# A minibinder at the surface of RutR

The target is the HTH-type transcriptional regulator RutR from Roseobacteraceae.

Target sequence: MSTKPDPAERYLDLATTRFSELGFHGVSLALVAKDAGVTKQAVLHYFRSKERLYAEVLNRLAVRLLAEIDATAAPTPAQRLIAYFSAYATGAVANPEDARLVVRALLDSDAQARSWPLKPYLDTLTDLALQTPRWQSASREEALAGLYQLIGAIQYFAISAPTLSGMYGKTSFDEVQGALTDDFRKLIQGFAIP

Starting minibinder sequence: SAGEREAARIARLADRYMEIVLRLRSQETPPEFEKAMLQRHRVKFRVAEAERNGDYSAEAMEEIRELFRELVRLVREYLRAHARARRRRAA

The predicted pose of the binder on its target:
């Protein structure tokens, strides 16, 4: 019985890791092909260019982020937002690949930002935030600004872990991580409830 | 140019289709949602690429049209799947 994944999905998985690690400019189609054990032409068959491969990586990330909101269930909008961001923070700390990729994408190109499909994700979170007691009377712009600060705090810590561990040593870093997890809980709760 | 105007119209229509898809999204969203969302981005990216390169040649426009036709097909499939899921819950 064949369990072999679709080649395009395999190339996207390998490319996601490389773009997260190296950024757009540090990745080549040849590197992705080497990782996959195939020729560069095999990767080109699916994606035609590094730019199109990168766009598909970012598109799949945006779909994944939306799916995580959709998978979150709670009785009220505030509880749903708290549950979503609690899981997001835990996941990002445990495996920062997606957070790193988001930060890389924000830094790598303004032209790619125009086609980046992050807007539906941010709009969905903004819609949810505006249904919470904290934000129900705020403008969309105010809620989005608050969301951006919360997302940024989580992402910055998640991508900083190797550097912080190196600077302070594992024991001190583990204590910092523990304290920060508690602080994120407070920030997330305060974001949804006055 | 005519190509440029058509590409811009396609990009706007893709956004309107995505608004419909997102408005109907729920916790039990059918897998057709992901296909439609991925395809909408492909349309938007290809139009943006044509704009950056100033390339509205017959070949570029045919590629944009093919991507858009596929988006319309996927949205229709999503809408049918969504309607079936709603009827099952209502029963």
């Amino acid at each position: 019985m064949s369990t072999k994944p679709d080649p395009a999905e395999r190339y996207l998985d390998l490319a996601t890791t490389r773009f997260s690690e190296l950024g757009f400019h540090g990745v080549s189609l040849a590197l992705v092909a080497k990782d996959a054990g195939v020729t560069k032409q095999a990767v080109l068959h699916y994606f035609r260019s590094k730019e199109r491969l990168y766009a598909e990586v970012l598109n799949r990330l945006a779909v994944r982020l939306l799916a995580e909101i959709d998978a979150t269930a709670a009785p009220t909008p505030a509880q749903r937002l708290i549950a979503y961001f609690s899981a997001y923070a835990t996941g990002a700390v445990a495996n920062p690949e997606d957070a790193r990729l988001v930060v890389r994408a924000l830094l790598d190109s303004d032209a790619q930002a125009r086609s980046w499909p992050l807007k539906p994700y941010l709009d969905t979170l903004t819609d949810l935030a505006l249904q919470t007691p904290r934000w129900q009377s705020a403008s969309r712009e105010e809620a989005l600004a608050g969301l951006y600060q919360l997302i940024g705090a989580i992402q910055y810590f998640a991508i900083s872990a190797p550097t912080l561990s190196g600077m302070y040593g594992k024991t001190s870093f583990d204590e910092v991580q523990g304290a920060l997890t508690d602080d994120f809980r407070k920030l997330i709760q305060g974001f949804a409830i006055p | 140019s005519a190509g440029e105007r058509e590409a811009a119209r396609i990009a706007r229509l893709a956004d309107r289709y995505m608004e419909i898809v997102l408005r109907l999204r729920s916790q039990e969203t059918p897998p057709e949602f992901e296909k439609a969302m991925l395809q909408r981005h492909r349309v938007k990216f290809r139009v943006a690429e044509a704009e950056r390169n100033g390339d509205y040649s017959a070949e570029a426009m045919e590629e944009i049209r093919e991507l858009f036709r596929e988006l319309v097909r996927l949205v229709r499939e999503y809408l049918r799947a969504h309607a079936r899921a709603r009827r099952r819950r209502a029963a």

Every structure described here, and every gain, loss or tie, is a computational estimate rather than a measurement.

## The contact face of helix 2

In the starting design, which is the first incumbent, binder R52 rests against target A111. What consequence does R52→Y have for predicted binding?

Binding is predicted to weaken, and the edit is dropped. The variant cannot be placed on the target with confidence, so there are no reliable contacts to explain the loss.

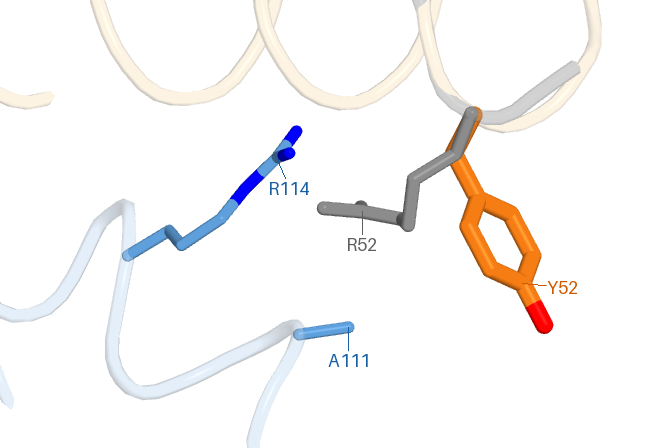
R52→Y laid onto the earlier design's pose near target A111 and R114, with the old side chain gray, the new one orange and target residues blue. Here and below, any dashes link polar atoms that lie close in one sampled model; the discussion ignores those that don't recur across predictions.

Binder L38 lies against target N59 and V63. Would ordering L38→E be expected to give a better binder than the incumbent?

No, a worse one is predicted, and leucine stays. No dependable bound arrangement emerges. A plausible cost is that glutamate brings a charge, which prefers to remain in water, up against the nonpolar side chain of target V63.

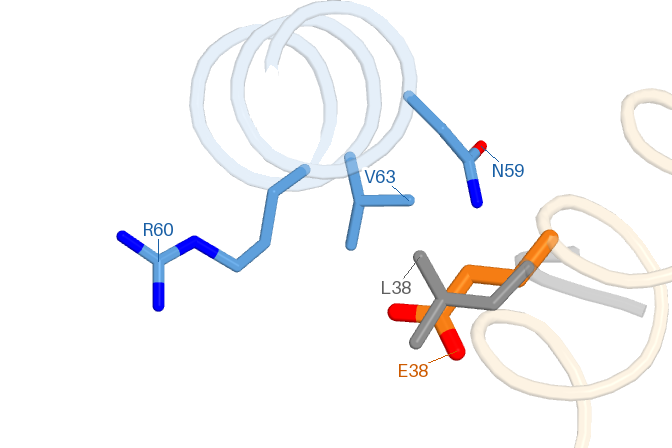
L38→E beside target N59, R60 and V63.

Judge the variant combining M18→Q with L38→Y. Binder M18, in helix 1, has no consistent target contact, while L38 touches target N59 and V63. Does predicted binding drop?

Yes, it drops, and neither edit is kept. The position of the binder on the target is uncertain. Tyrosine may be too bulky for the leucine's place, but this variant cannot separate the effects of its two edits.

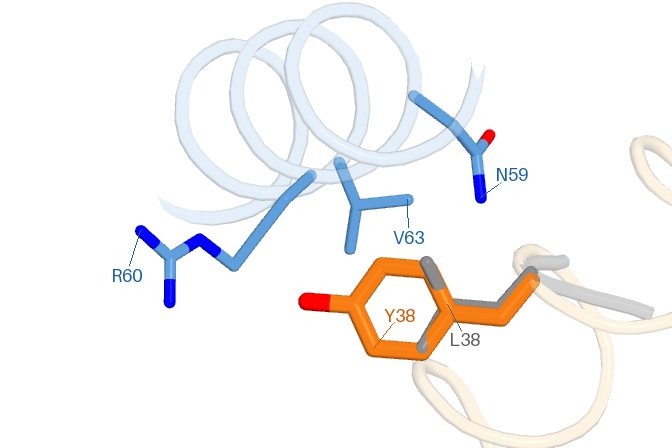
L38→Y with target N59, R60 and V63.

Binder E49 forms a salt bridge with target R52. For predicted binding, is E49→W an upgrade or a downgrade?

A downgrade, so the starting design remains the incumbent. The modelled complex is too uncertain to show where the tryptophan goes. An uncharged ring cannot form the salt bridge, however, and losing that pairing is a reasonable explanation.

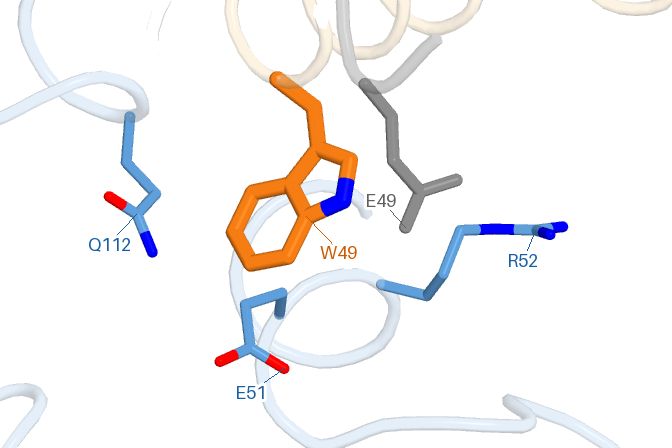
E49→W near target E51, R52 and Q112.

Binder F33, early in helix 2, only grazes target L66. In which direction does the computed affinity move with F33→W?

Upward, by a large margin, and this variant becomes the incumbent. W33 settles against target L66 and A67. Elsewhere, binder R25 gains contact with target L66 and binder M37 with target P120, although binder H41 loses a hydrogen bond to the backbone of target A55. The larger ring probably covers a nonpolar patch that phenylalanine could hardly reach.

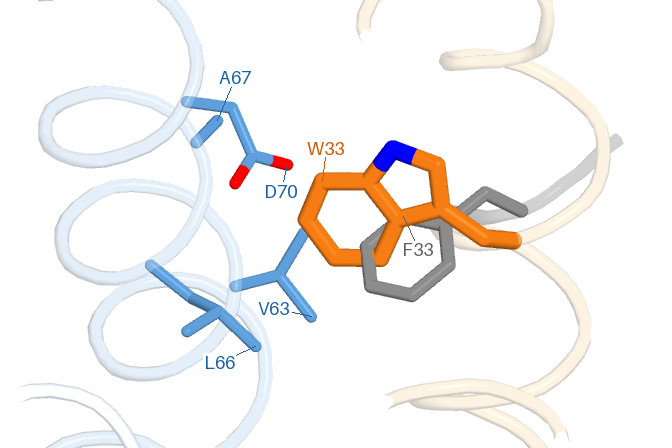
F33→W with target V63, L66, A67 and D70.

## The surface around target N59

In the incumbent, binder H41 sits against target N59 and P117. What does H41→N do to predicted binding?

Binding is predicted to strengthen, and N41 is carried forward alongside W33. Asparagine keeps both contacts and adds a hydrogen bond to target N59. Binder F45 also changes partners, leaving target R52 and gaining target N59, S115 and W116. The small amide, which can both donate and accept hydrogen bonds, seems well matched to the amide facing it.

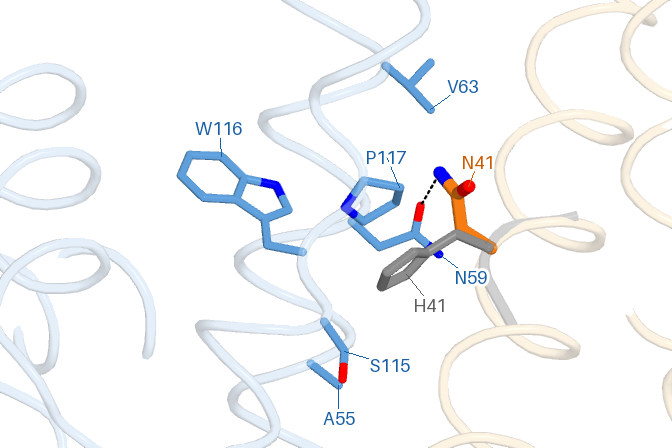
H41→N among target A55, N59, V63, S115, W116 and P117.

Binder L38 now hydrogen-bonds to target N59 through its backbone, besides touching target N59 and V63. Would L38→W be expected to make a better binder?

No, the prediction is a far worse binder, and the incumbent stands. Tryptophan keeps those contacts, reaches target R60 and hydrogen-bonds to target E56, while binder E51 gains a salt bridge with target R114. Yet binder F45 loses target N59 and W116. The large ring may disturb the neighbouring fit, and added contacts alone are a poor guide to the outcome.

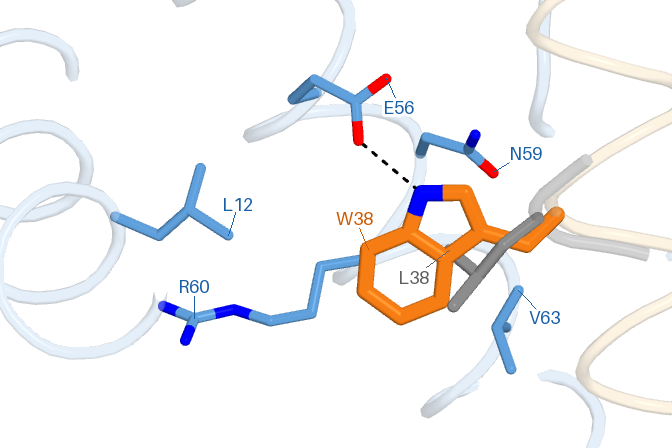
L38→W with target L12, E56, N59, R60 and V63.

Judge N41→L, which replaces the binder asparagine that hydrogen-bonds to target N59 and touches target P117. Does modelled binding drop?

Yes, it drops steeply, so N41 stays. Leucine still touches target N59 and P117, but its side chain cannot make the hydrogen bond. Binder L38 also loses its backbone bond to target N59 and its contact with target V63, and binder F45 parts from target N59. Since leucine and asparagine are broadly similar in shape, the polar amide is probably what holds this region together.

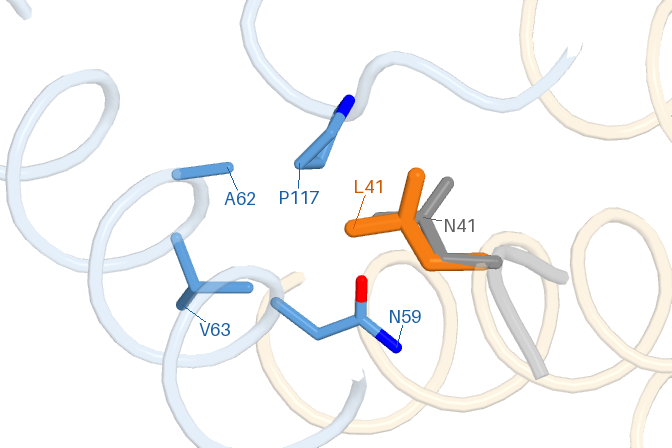
N41→L near target N59, A62, V63 and P117.

## Helix 1, the loop and helix 2

Neither binder M18 in helix 1 nor binder P30 at the start of helix 2 holds a lasting contact with the target. Is M18→Q with P30→K a predicted upgrade or downgrade?

An upgrade, and both edits join the incumbent. Q18 brushes target P120, K30 brushes target A67, and binder R25 gains a hydrogen bond to target T124. Such light contacts explain little. Replacing the rigid proline might let the adjoining loop settle differently, but neither edit can be credited alone.

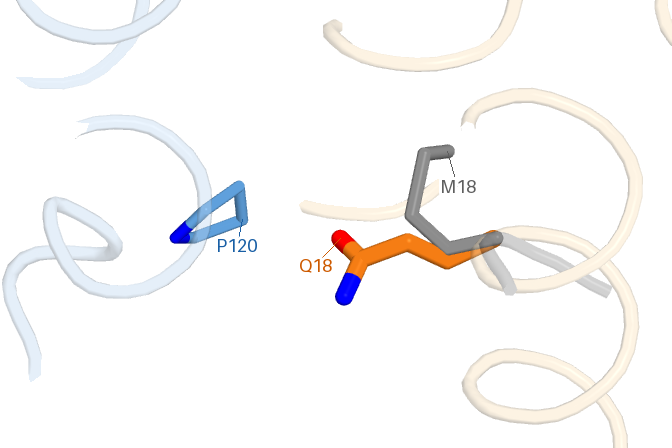
M18→Q beside target P120.

Binder L38 contacts target N59 and V63, and binder R46 sits close to target R52, another positive charge. Which way does predicted affinity move with L38→H and R46→Q together?

Downward, and both edits are set aside. H38 hydrogen-bonds to target N59 through both backbone and side chain and touches target R60 and V63, while Q46 just reaches target R52. Binder F45 loses target N59 and P117, and binder E49 loses its salt bridge with target R52. The result fits a preference for leucine at position 38, though the glutamine may share the blame.

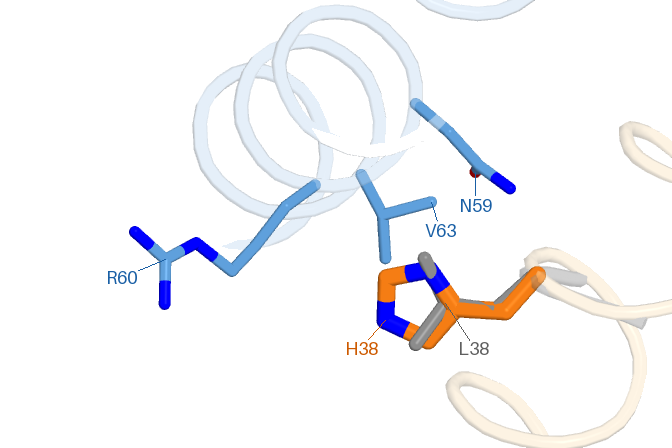
L38→H with target N59, R60 and V63.

Binder A8, in helix 1, makes no regular contact with the target. What consequence does A8→R have for computed binding?

Essentially none, and the incumbent keeps its alanine. Arginine finds no steady partner either. The position appears too far from the target for its length or charge to matter.

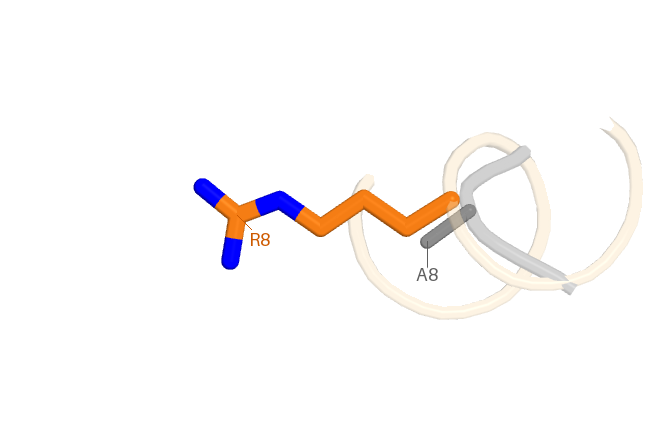
A8→R, with no target residue close enough to be drawn.

From the loop after helix 1, binder R25 lies against target L66 and D70, forms a salt bridge with that aspartate and hydrogen-bonds to target T124. Would ordering R25→E be expected to improve on the incumbent?

No, it is predicted to bind far worse, and arginine is retained. E25 has no stable target contact. Binder Q18, Q27 and M37 pick up contacts, but binder L22 loses target P120 and binder F45 loses target N59 and P117. The likely cause is that the shorter, negative side chain gives up all of arginine's interactions and may be repelled by target D70.

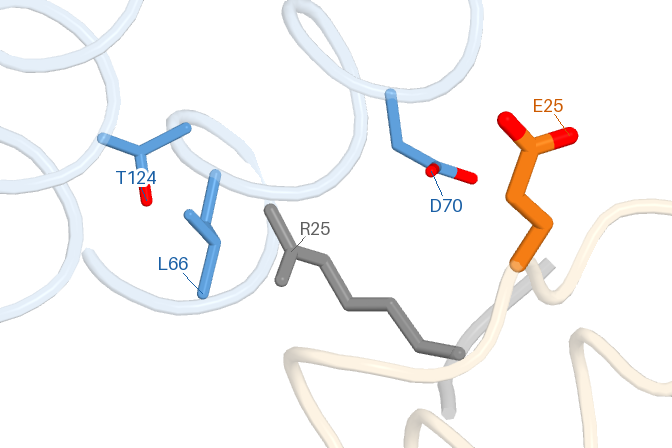
R25→E near target L66, D70 and T124.

Binder F45 touches target A55, N59, S115 and P117, while binder R46 still faces the like charge of target R52. For modelled binding, is F45→Y with R46→L an upgrade or a downgrade?

An upgrade, and the pair is carried forward. Y45 lies against target R52, A55 and Q112, and L46 also leans on target R52. Leucine plausibly replaces charge repulsion with packing along the target arginine, while tyrosine offers a ring with a polar tip to a partly polar surface. Their separate contributions are unknown.

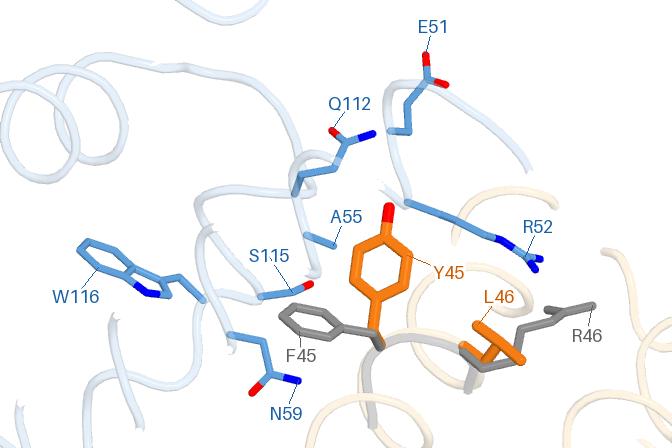
F45→Y and R46→L among target E51, R52, A55, N59, Q112, S115 and W116.

Binder L22, in helix 1, rests on target P120. In which direction does predicted affinity move with L22→S?

Downward, so leucine stays. Serine makes no sustained target contact, and binder R25 loses its hydrogen bond to target T124. New contacts from binder M37 to target P120 and from binder Y45 to target S115 do not make up the difference. Serine is probably too short and polar to cover the proline ring.

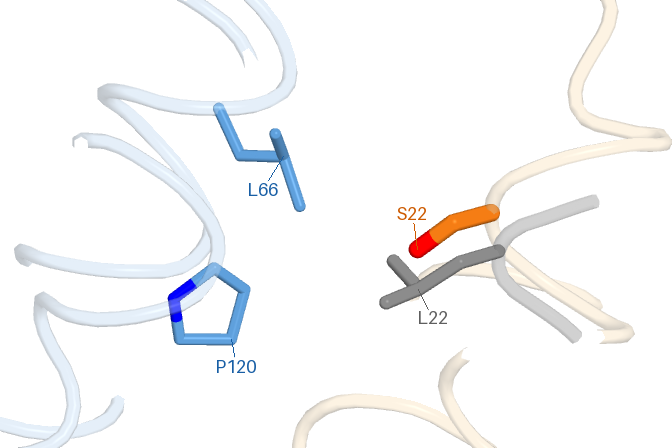
L22→S with target L66 and P120.

Binder K30 skims target A67, and binder E34 lies against target V63. What do K30→F and E34→S together do to predicted binding?

Binding is predicted to weaken, and the incumbent is unchanged. F30 makes fuller contact with target A67 and binder Q27 reaches target A71, but S34 scarcely meets target V63. Uncovering that valine may cost more than the phenylalanine adds, although neither edit is tested alone.

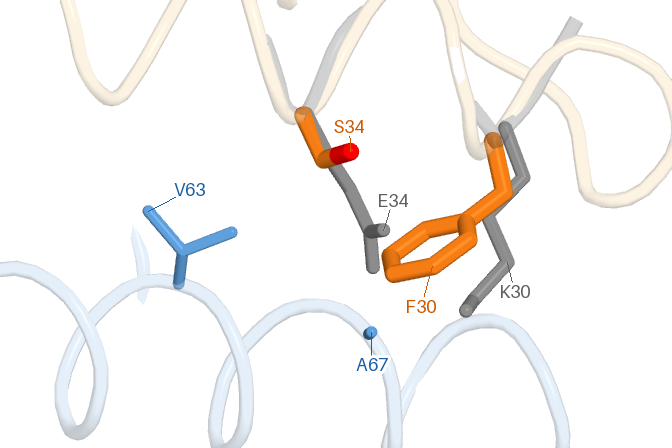
E34→S and K30→F beside target V63 and A67.

## The C-terminal half of helix 2

Judge R42→H combined with Y45→S. Binder R42 forms a salt bridge with target E56, and binder Y45 contacts target R52, A55 and Q112. Does computed binding drop?

Yes, it drops sharply, and neither edit is kept. H42 touches target E56 and hydrogen-bonds to it in place of the salt bridge, while S45 only grazes target A55 and N59. Binder L38 and N41 both lose their hydrogen bonds to target N59, and binder L46 loses target R52. Removing the ring and the charge pair together appears to loosen the middle of the interface.

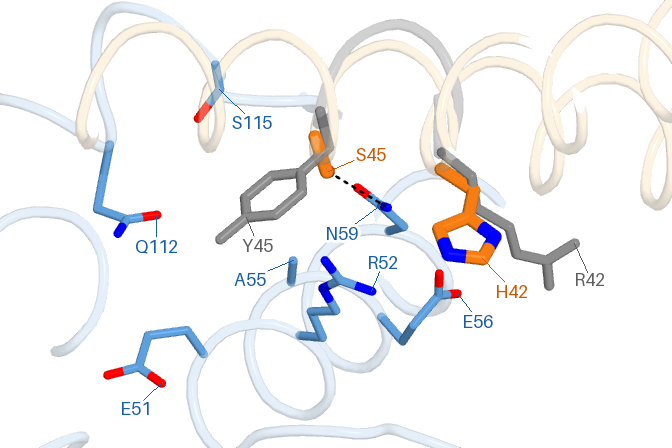
Y45→S and R42→H with target E51, R52, A55, E56, N59, Q112 and S115.

Binder R52 still rests against target A111. Made in the present incumbent, is R52→Y a predicted upgrade or downgrade?

Neither; it is a sideways move, and arginine stays. Tyrosine keeps the contact with target A111, and binder M37 gains one with target P120. Either side chain seems able to cover the small alanine. The same edit fares worse in the starting design, so its effect depends on context, perhaps because the rest of the interface now holds the binder more steadily.

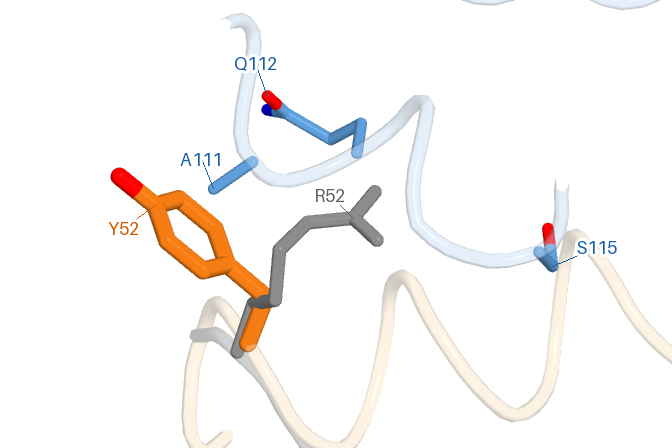
R52→Y near target A111, Q112 and S115.

Binder Y45 meets target R52, A55 and Q112, and binder R52 meets target A111. Which way does the expected affinity move with Y45→D and R52→E?

Far downward, and the incumbent stands. D45 hydrogen-bonds to target S115 but has none of the ring's packing, while E52 still touches target A111. Binder L46 loses target R52, and binder E63 in helix 3 loses its salt bridge with target R48. Loss of the aromatic ring is a likely cause, as in the variant with S45, but both cases include a second edit.

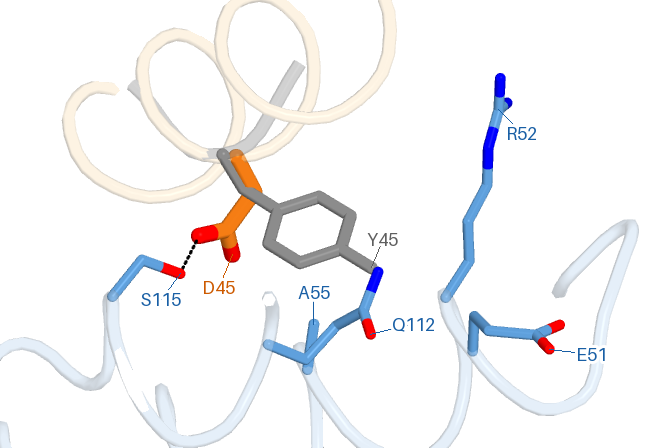
Y45→D among target E51, R52, A55, Q112 and S115.

## The interface as a whole

The best design overall carries M18→Q, P30→K, F33→W, H41→N, F45→Y and R46→L. It is predicted to bind far better than the starting design, and its interface is modelled with confidence.

Final sequence: SAGEREAARIARLADRYQEIVLRLRSQETKPEWEKAMLQRNRVKYLVAEAERNGDYSAEAMEEIRELFRELVRLVREYLRAHARARRRRAA

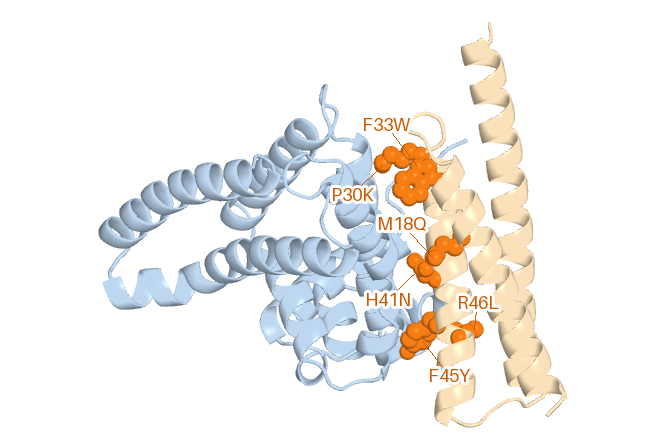
The whole final complex, with the target pale blue, the binder pale orange and the side chains that differ from the start as orange spheres.

The predictions favor a binder whose helix 2 combines nonpolar packing with well-placed polar groups. The clearest preferences are tryptophan at binder position 33, covering target L66 and A67, and asparagine at 41, hydrogen-bonding to target N59. Between them, leucine at 38 suits target V63, and every variant with a charged or aromatic replacement there fares worse. Outside this helix, the predictions favor arginine at binder position 25 for target D70 and T124, and leucine at 22 against target P120.

Paired edits give less direct support for an aromatic ring at binder position 45 with leucine at 46, for glutamine at 18 with lysine at 30, and for keeping binder E34 and R42. In the final model, binder R42 pairs with target E56, while the acidic binder residues E49 and E63 complement the basic patch formed by target R48 and R52. Binder position 8 tolerates arginine, and position 52 tolerates tyrosine in the final design.

The predictions argue against placing a negative charge opposite target D70, removing the amide at binder position 41 or the acid at 49, shrinking the side chains at 22 or 45, and adding bulk at 38, even when that bulk brings extra contacts.